User: The target is a DUF4365 domain-containing protein from Klebsiella pneumoniae.

Target sequence: GQVEFSFYLQLKGTTNPSFNSDGTLSFAFRCSTLNFYHSQEPLVMVAVVNLKDKMDEVYNCPIYYLWLDDEWFKIYEEKLKTQESITLRITIGQL

Starting nanobody, numbered sequentially along the chain: QVQLQESGGGLVQAGGSLRLSCAASGSTSIFFLMGWYRQAPGKQRELVAHSISGIGTNYADSVKGRFTISRDNAKNTVYLQMNSLKPEDTAVYYCNALLQKSGNLFSLYWGQGTQVTVSS

Here is the predicted structure of the unmutated complex.
Amino acid sequence: GQVEFSFYLQLKGTTNPSFNSDGTLSFAFRCSTLNFYHSQEPLVMVAVVNLKDKMDEVYNCPIYYLWLDDEWFKIYEEKLKTQESITLRITIGQL
Amino acid sequence: QVQLQESGGGLVQAGGSLRLSCAASGSTSIFFLMGWYRQAPGKQRELVAHSISGIGTNYADSVKGRFTISRDNAKNTVYLQMNSLKPEDTAVYYCNALLQKSGNLFSLYWGQGTQVTVSS
């Protein structure tokens, strides 16, 4: 059978990605947006498209994403209430 | 309601080729992302390739130069051309798709999978 579920996606692009030594990408997301999305759906995805090579080859742009579930929002509740943005380390994820 | 149907899997000799197709039904909208994943026995499902509408494509390193993803938005269909197949490409191949429903609300759909077996 087909599997369907809905989620909110915060999608960003960057031409100047900030890679960590372990290959993950660090990127900041607005807390008010994440809180709003989570108020609507239990799952939220954040995603960043690396557009650095888009200037040379438009169609080869890797996407990095991270699923944020109820547990994640519970753990980070205080930061999400008190900070304007939260910086996340994102790997190439599985959908 | 959206459904994804894969086809084109089968048994092929190493060095051979296969073309997988995945047709989406139940939506008139263009999917934001359509892609292919694979899962070999005892391993986690891994990305093979995806096509993002208006942005581009991405491939796993293990298939670059051998596999080509393409899509026909008019038919809501994504294809995977697999050339120079190796025994390590043996897996169940799954199609998936992300549909933008409204604003930033998306739905994720998966197909049933199609077996690809590459014999040495």

All structures and binding outcomes here are predictions from modelled interfaces, not measurements.

If we swap I30T, F106Y and L108M into the binder, does it hold the target any differently?

Reply: Yes, it is predicted to hold on better, and this variant becomes the current lead. In CDR3, Met108 keeps leucine's backbone hydrogen bond to target Phe5 and its contacts with Phe5 and Leu95, while also reaching Phe7 and Trp67. A flexible sulfur-containing chain may suit that aromatic patch, though no substitution is tested alone. Tyr106 repeats phenylalanine's contacts, and CDR1 position 30 makes no lasting contact either way.

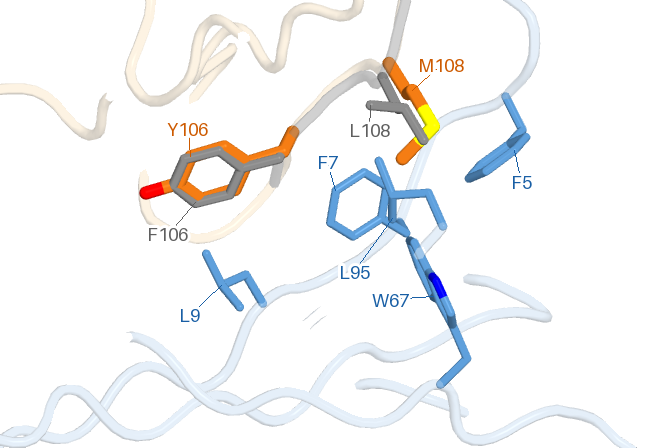
L108M and F106Y beside target Phe5, Phe7, Leu9, Trp67 and Leu95, with old side chains gray, new ones orange and target residues blue. Each close-up shows one of several predicted models, with close polar atoms joined by dashes; the text counts only contacts that most of the models share.

User: What would you expect from Y59I with Y106I?

Reply: Weaker binding, likely, so the lead stays. Binder position 59, in CDR2, has no stable target contact before or after. Ile106 still hydrogen-bonds to the backbone of target Phe7 and lies against Phe7 and Leu9. The contacts don't explain the loss, though a branched chain may cover that surface less well than a ring.

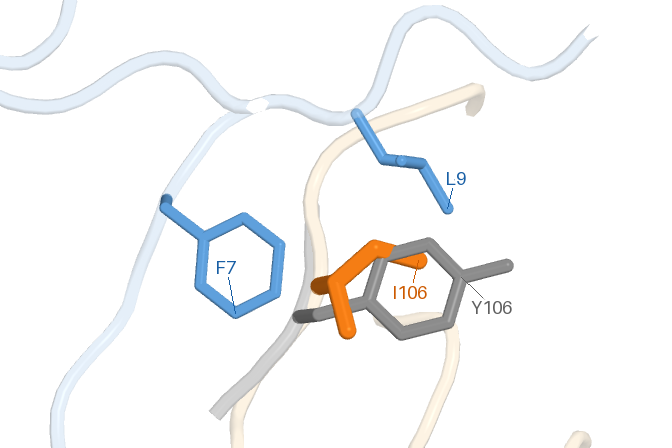
Y106I beside target Phe7 and Leu9.

User: Estimate whether L98D with Y109R improves, impairs or maintains binding.

Reply: It likely impairs it, and neither is kept. In CDR3, Arg109 forms a salt bridge with target Glu4, where tyrosine only grazes Val3. But Asp98 replaces a leucine against target Phe7, and placing a charge on that nonpolar ring may cost more than the bridge returns.

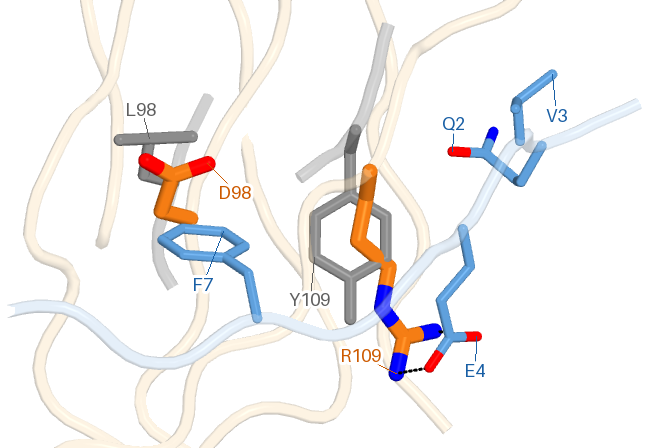
Y109R and L98D near target Val3, Glu4 and Phe7.

User: Does the variant with G56Y and M108S retain less affinity than the current lead?

Reply: Yes, it is predicted to retain less. Ser108 keeps the backbone bond and contact with target Phe5 but is too short for Phe7, Trp67 and Leu95, probably leaving that hydrophobic patch underfilled. In CDR2, glycine at 56 skims target residues 58 to 61, while tyrosine brushes only Cys61.

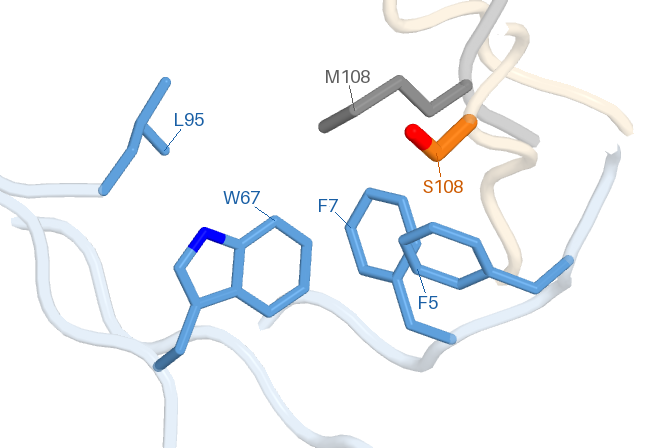
M108S beside target Phe5, Phe7, Trp67 and Leu95.

User: Say whether Y106F with S107M raises binding.

Reply: It does in the prediction, making this the current lead. Binder position 107 trades serine's hydrogen bond to target Ser6 for methionine lying along Glu4, Phe5 and Ser6. Phe106 returns to the starting residue with unchanged contacts, so the wider coverage at 107 is a plausible, though not isolated, cause. Binder Thr57 also regains a backbone bond to target Cys61.

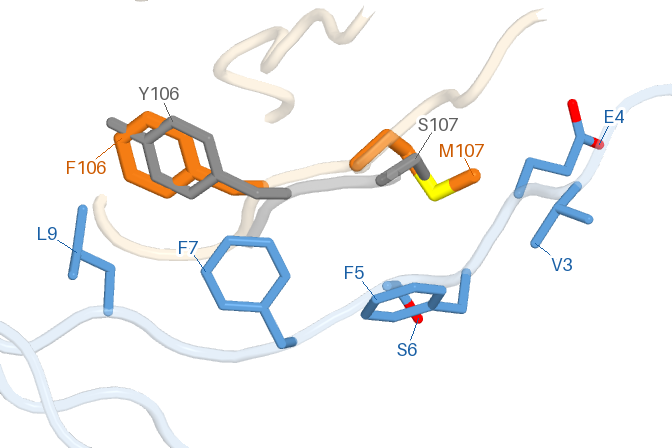
Y106F and S107M along target Glu4, Phe5, Ser6, Phe7 and Leu9.

User: If we swap in I55W and F106R, does the hold change?

Reply: Yes, the modelled hold is far weaker. In CDR2, Trp55 leaves isoleucine's contact with target Cys61 and spreads over Leu11, Lys12, Gly13, Val49 and Leu51. Arg106 keeps the backbone bond but brings a charge against target Phe7 and Leu9. That mismatch, or tryptophan's bulk, may outweigh the added surface.

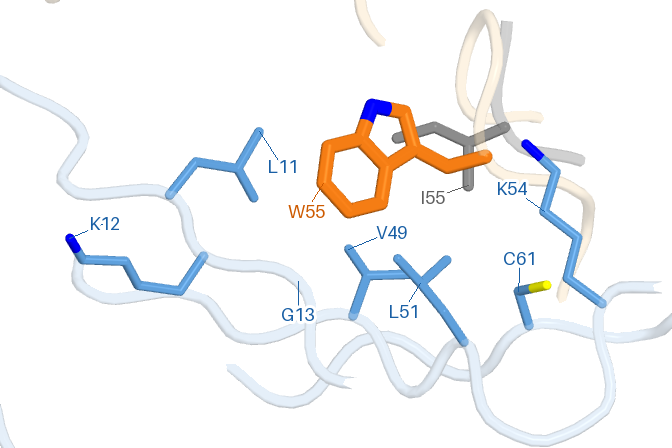
I55W among target Leu11, Lys12, Gly13, Val49, Leu51 and Cys61.

User: What would you expect from T57R with N104L?

Reply: Expect much weaker binding, with no reliable placement of the binder to read new contacts from. In the lead, Thr57 hydrogen-bonds to the backbone of target Tyr59 and Cys61. Asn104, in CDR3, pairs with the backbone of target Leu9 and hydrogen-bonds to target Tyr37. Leucine cannot make that side-chain bond, and arginine is much longer than threonine, but their effects can't be separated.

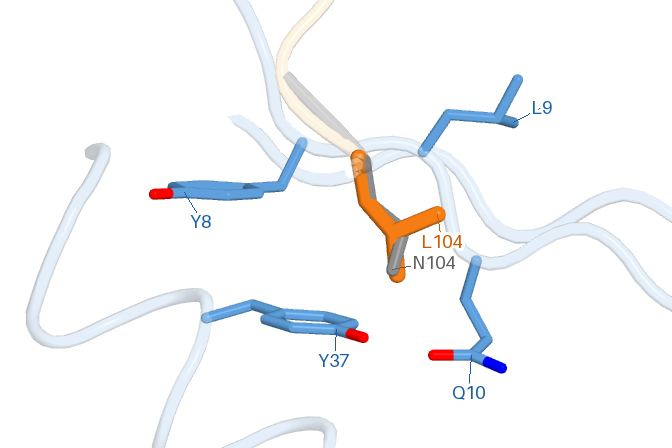
N104L near target Tyr8, Leu9 and Tyr37.

User: Estimate the effect of N58L, N104V and Y109F together.

Reply: They likely impair binding severely. Val104 keeps the backbone bond to target Leu9 and touches Tyr8 and Tyr37, but loses the hydrogen bond to Tyr37. In CDR2, position 58 shifts from target Pro62 to Ile92, while Phe109 rests on Glu4 as tyrosine does. These changes don't clearly account for so large a drop.

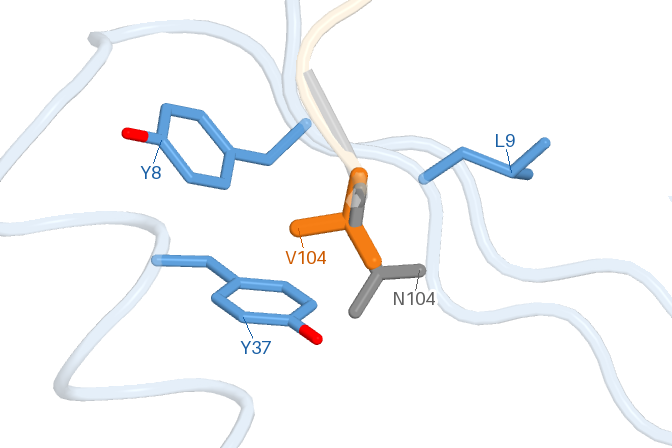
N104V beside target Tyr8, Leu9 and Tyr37.

User: Does the variant with L105E and Y109D retain less affinity than the current lead?

Reply: Yes, far less is predicted, and its position on the target is uncertain. In the lead, CDR3 Leu105 sits against target Tyr8 and Glu41, and Tyr109 against Glu4. Each substitution would put an acid beside a target glutamate, so repulsion is a reasonable guess.

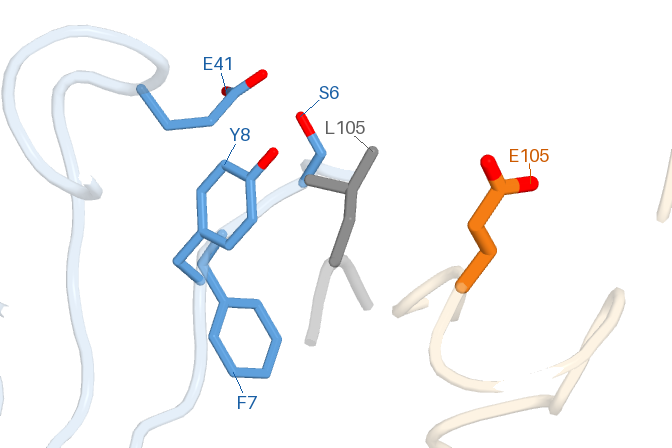
L105E, laid onto the current lead's pose, near target Tyr8 and Glu41.

User: Say whether L98I with N104D raises binding.

Reply: It does, as computed, and this variant becomes the current lead. Asp104 keeps the backbone bond to target Leu9 and the hydrogen bond to target Tyr37, and adds contact with Tyr8. A carboxylate is a good acceptor for a tyrosine hydroxyl, which may help. Ile98 meets target Phe7 as leucine does, and either substitution could contribute.

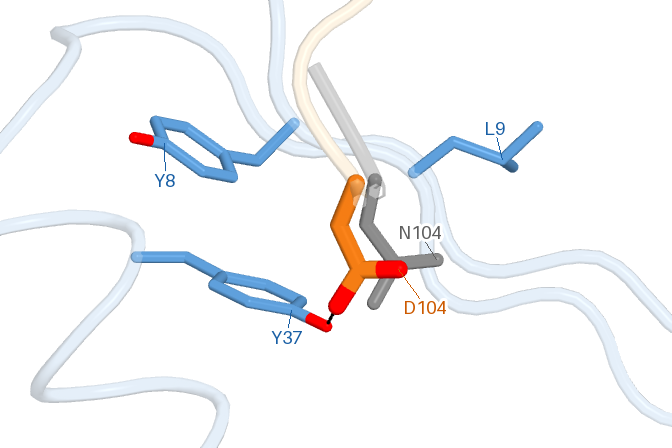
N104D beside target Tyr8, Leu9 and Tyr37.

User: If we swap in H50F, T57Y and I98L, does the binder hold on differently?

Reply: Yes, it is predicted to lose much of its hold. In CDR2, Phe50 reaches target Ile63, where histidine has no persistent contact. Tyr57 lies against target Tyr59 and bonds to its backbone, where threonine only skims the loop. Leu98 still meets Phe7. These added contacts don't explain the drop, though the larger residues might strain CDR2.

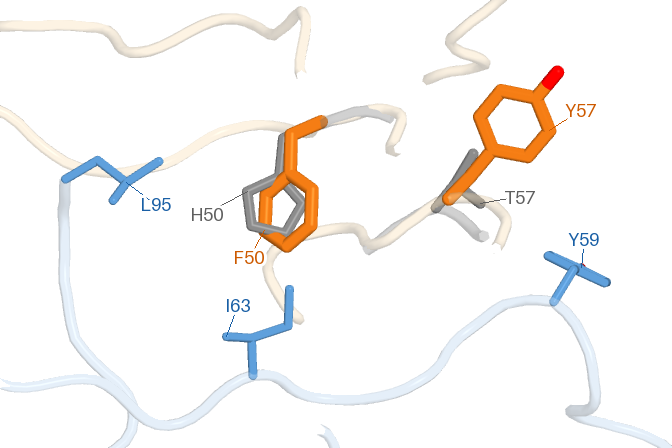
T57Y and H50F near target Tyr59, Ile63 and Leu95.

User: What would you expect from L33I, I55F and I98V?

Reply: Expect roughly unchanged binding, so the lead stays. In CDR1, Ile33 loses leucine's contact with target Leu95. Phe55 keeps target Val49 and exchanges Cys61 for Leu51, while Val98 still touches Phe7. These hydrophobic swaps seem tolerated, although gains and losses could be cancelling.

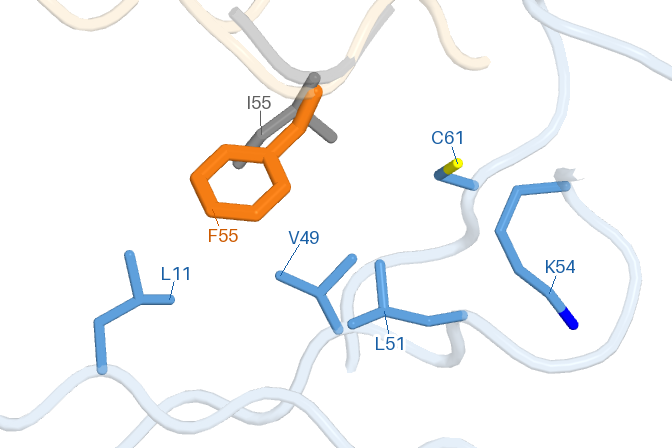
I55F near target Val49, Leu51 and Cys61.

User: Estimate how M107A with M108S affects binding.

Reply: It likely impairs it. Ala107 only grazes the target strand that methionine covers from Glu4 to Ser6. Ser108 keeps its backbone bond and contact with target Phe5 but loses Phe7 and Trp67. Both variants containing Ser108 fare worse, suggesting that backbone pairing needs support from side-chain packing.

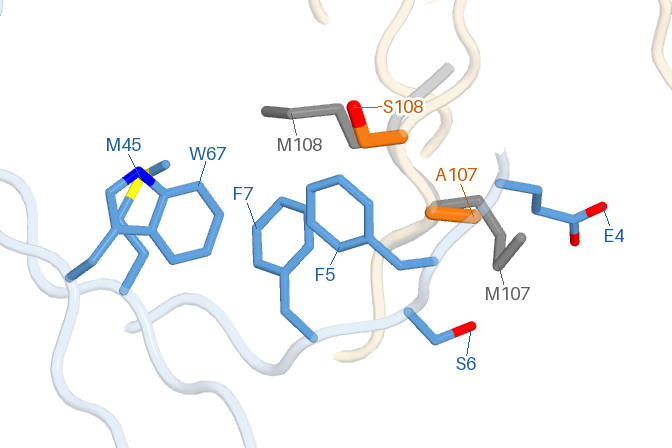
M108S and M107A beside target Glu4, Phe5, Ser6, Phe7 and Trp67.

User: Does the variant with F32G and L105V retain less affinity than the current lead?

Reply: Yes, it is predicted to retain less. In CDR1, Gly32 gives up the ring that meets target Leu11, although binder Phe31 and Ile52 take over that contact. The shorter Val105 keeps target Tyr8 but misses Glu41. Binder Trp110 also loses its backbone pairing with target Val3, so the interface may loosen more widely.

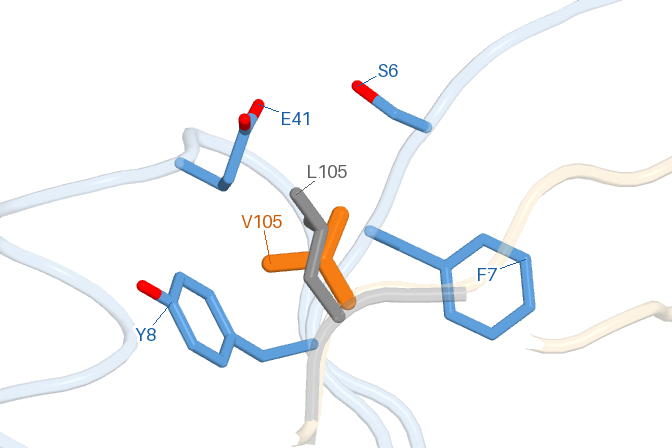
L105V near target Tyr8 and Glu41.

User: Say whether F32M, H50N and D104A raise binding.

Reply: They don't; predicted binding is flat, and the lead stays. Ala104 loses the hydrogen bond to target Tyr37 but keeps the backbone bond to Leu9 and contact with Tyr8 and Tyr37. Met32 meets target Leu9 instead of Leu11, and Asn50 gains a hydrogen bond to the backbone of target Leu95. The Tyr37 bond therefore looks dispensable, or is compensated here.

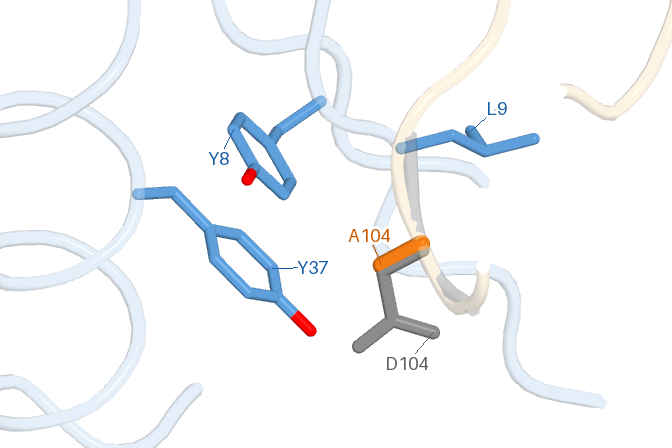
D104A beside target Tyr8, Leu9 and Tyr37.

User: If we swap in L33E, L105Y and F106L, is the hold any different?

Reply: Yes, it is predicted to be far weaker. Glu33 loses the hydrophobic contact with target Leu95. Tyr105 keeps leucine's contacts and adds hydrogen bonds to target Ser6 and Glu41, while Leu106 still meets Phe7 and Leu9. The new charge at 33, extra bulk at 105 or missing ring at 106 could each be responsible.

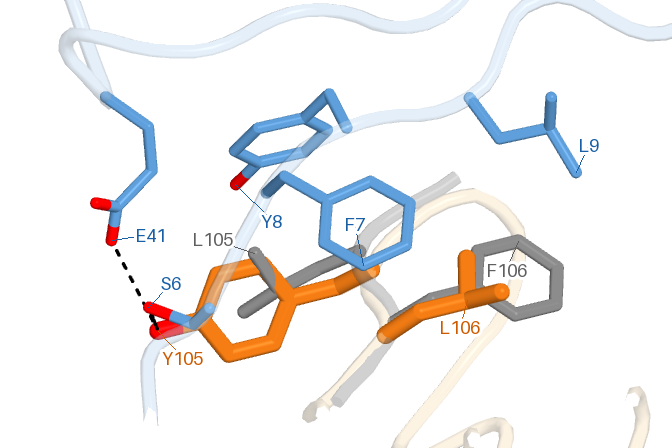
L105Y and F106L beside target Ser6, Phe7, Tyr8, Leu9 and Glu41.

User: What would you expect from I52P with Y109V?

Reply: Much weaker binding, likely. Pro52 still touches target Ile63, but proline restricts the backbone and may distort CDR2. Val109 meets target Gln2 instead of Glu4. Nearby, binder Met107 loses target Phe5 and Ser6, and Met108 loses Phe7, suggesting that CDR3 sits less snugly along the strand.

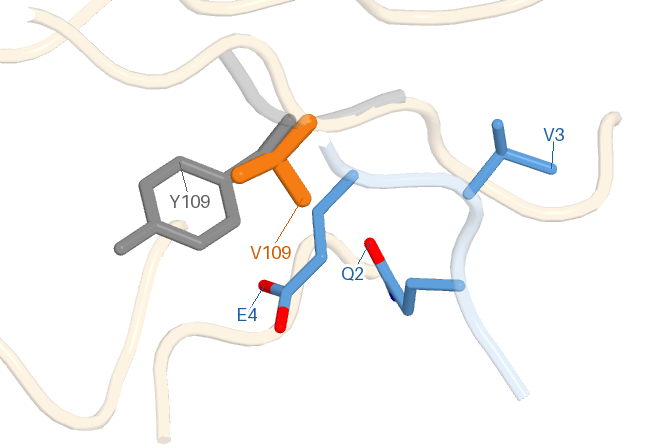
Y109V near target Gln2, Val3 and Glu4.

User: Estimate whether I98R with M107W improves, impairs or maintains binding.

Reply: It likely impairs it heavily. Arg98 keeps target Phe7 and reaches Leu95, but brings a charge to two nonpolar residues, echoing the mismatch suspected for Asp98. Trp107 touches target Glu4 and Ser6 but loses Phe5, perhaps because a rigid ring follows the strand less closely than methionine.

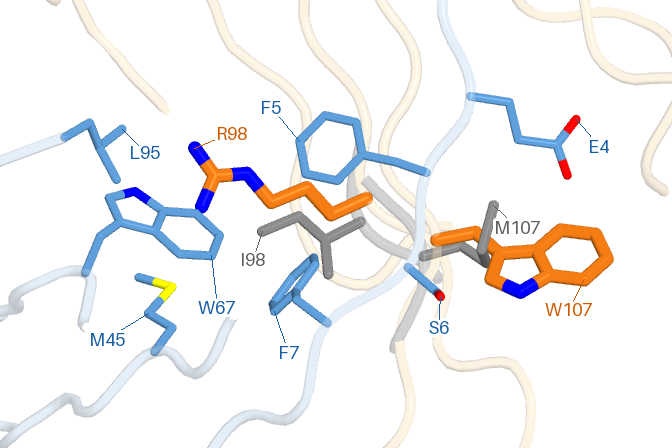
M107W and I98R near target Glu4, Phe5, Ser6, Phe7 and Leu95.

User: Does the variant with I98V, D104E and L105Y retain less affinity than the current lead?

Reply: Yes, far less is predicted. The longer Glu104 keeps its bonds to target Leu9 and Tyr37 but loses Tyr8. Tyr105 again hydrogen-bonds to target Ser6 and Glu41, and Val98 still meets Phe7. Since Val98 also appears in a neutral variant, crowding at 104 or 105 is the likelier cause.

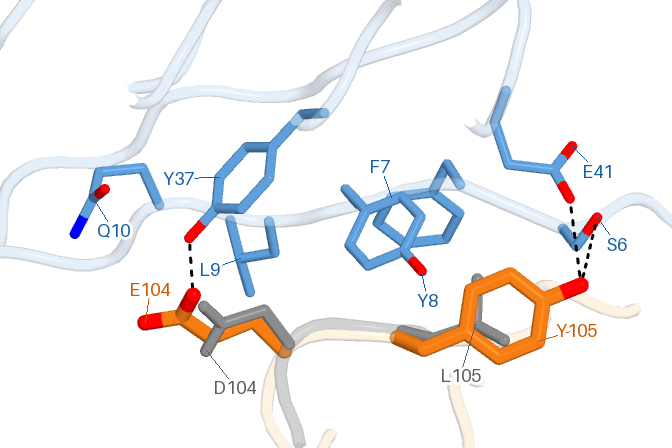
D104E and L105Y beside target Ser6, Tyr8, Leu9, Tyr37 and Glu41.

User: Which design comes out best, and what does this target want from a binder?

Reply: The best carries I30T, L98I, N104D, S107M and L108M. It has a confidently modelled interface and is predicted to bind far better than the starting nanobody.

Final sequence: QVQLQESGGGLVQAGGSLRLSCAASGSTSTFFLMGWYRQAPGKQRELVAHSISGIGTNYADSVKGRFTISRDNAKNTVYLQMNSLKPEDTAVYYCNAILQKSGDLFMMYWGQGTQVTVSS

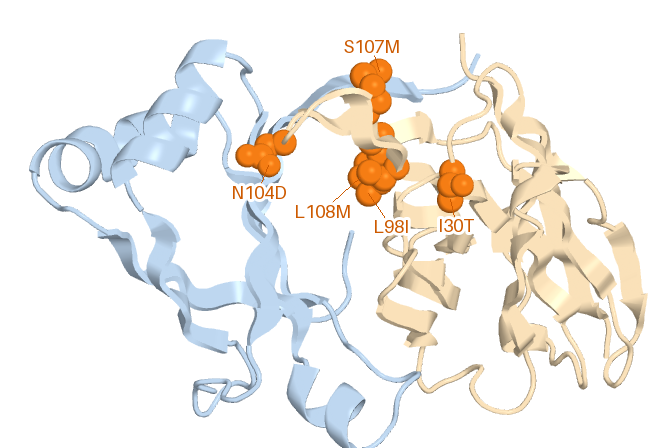
The final complex, with the target pale blue, the binder pale orange and side chains that differ from the start as orange spheres.

The predictions favor a CDR3 that pairs with the target's N-terminal strand. Binder residues 104, 106 and 108, followed by framework Trp110, make backbone bonds to target Leu9, Phe7, Phe5 and Val3, respectively.

Along that strand, they favor an aromatic ring at binder position 106 and flexible methionines at 107 and 108. Position 98 suits an aliphatic residue against target Phe7, and 104 a compact one, with aspartate in the best design. Every variant replacing Leu105 or Tyr109 fares worse. At the edges, binder Phe32, Leu33, Ile52 and Ile55 add hydrophobic contacts, with some room for exchange at 32, 33 and 55.

The predictions disfavor charges against target Phe7, acids facing target Glu4 and Glu41, shrinking the two methionines, large residues at binder position 57 and proline at 52. Because substitutions come in groups, each preference is an inference, but extra contacts or hydrogen bonds alone do not reliably improve predicted binding.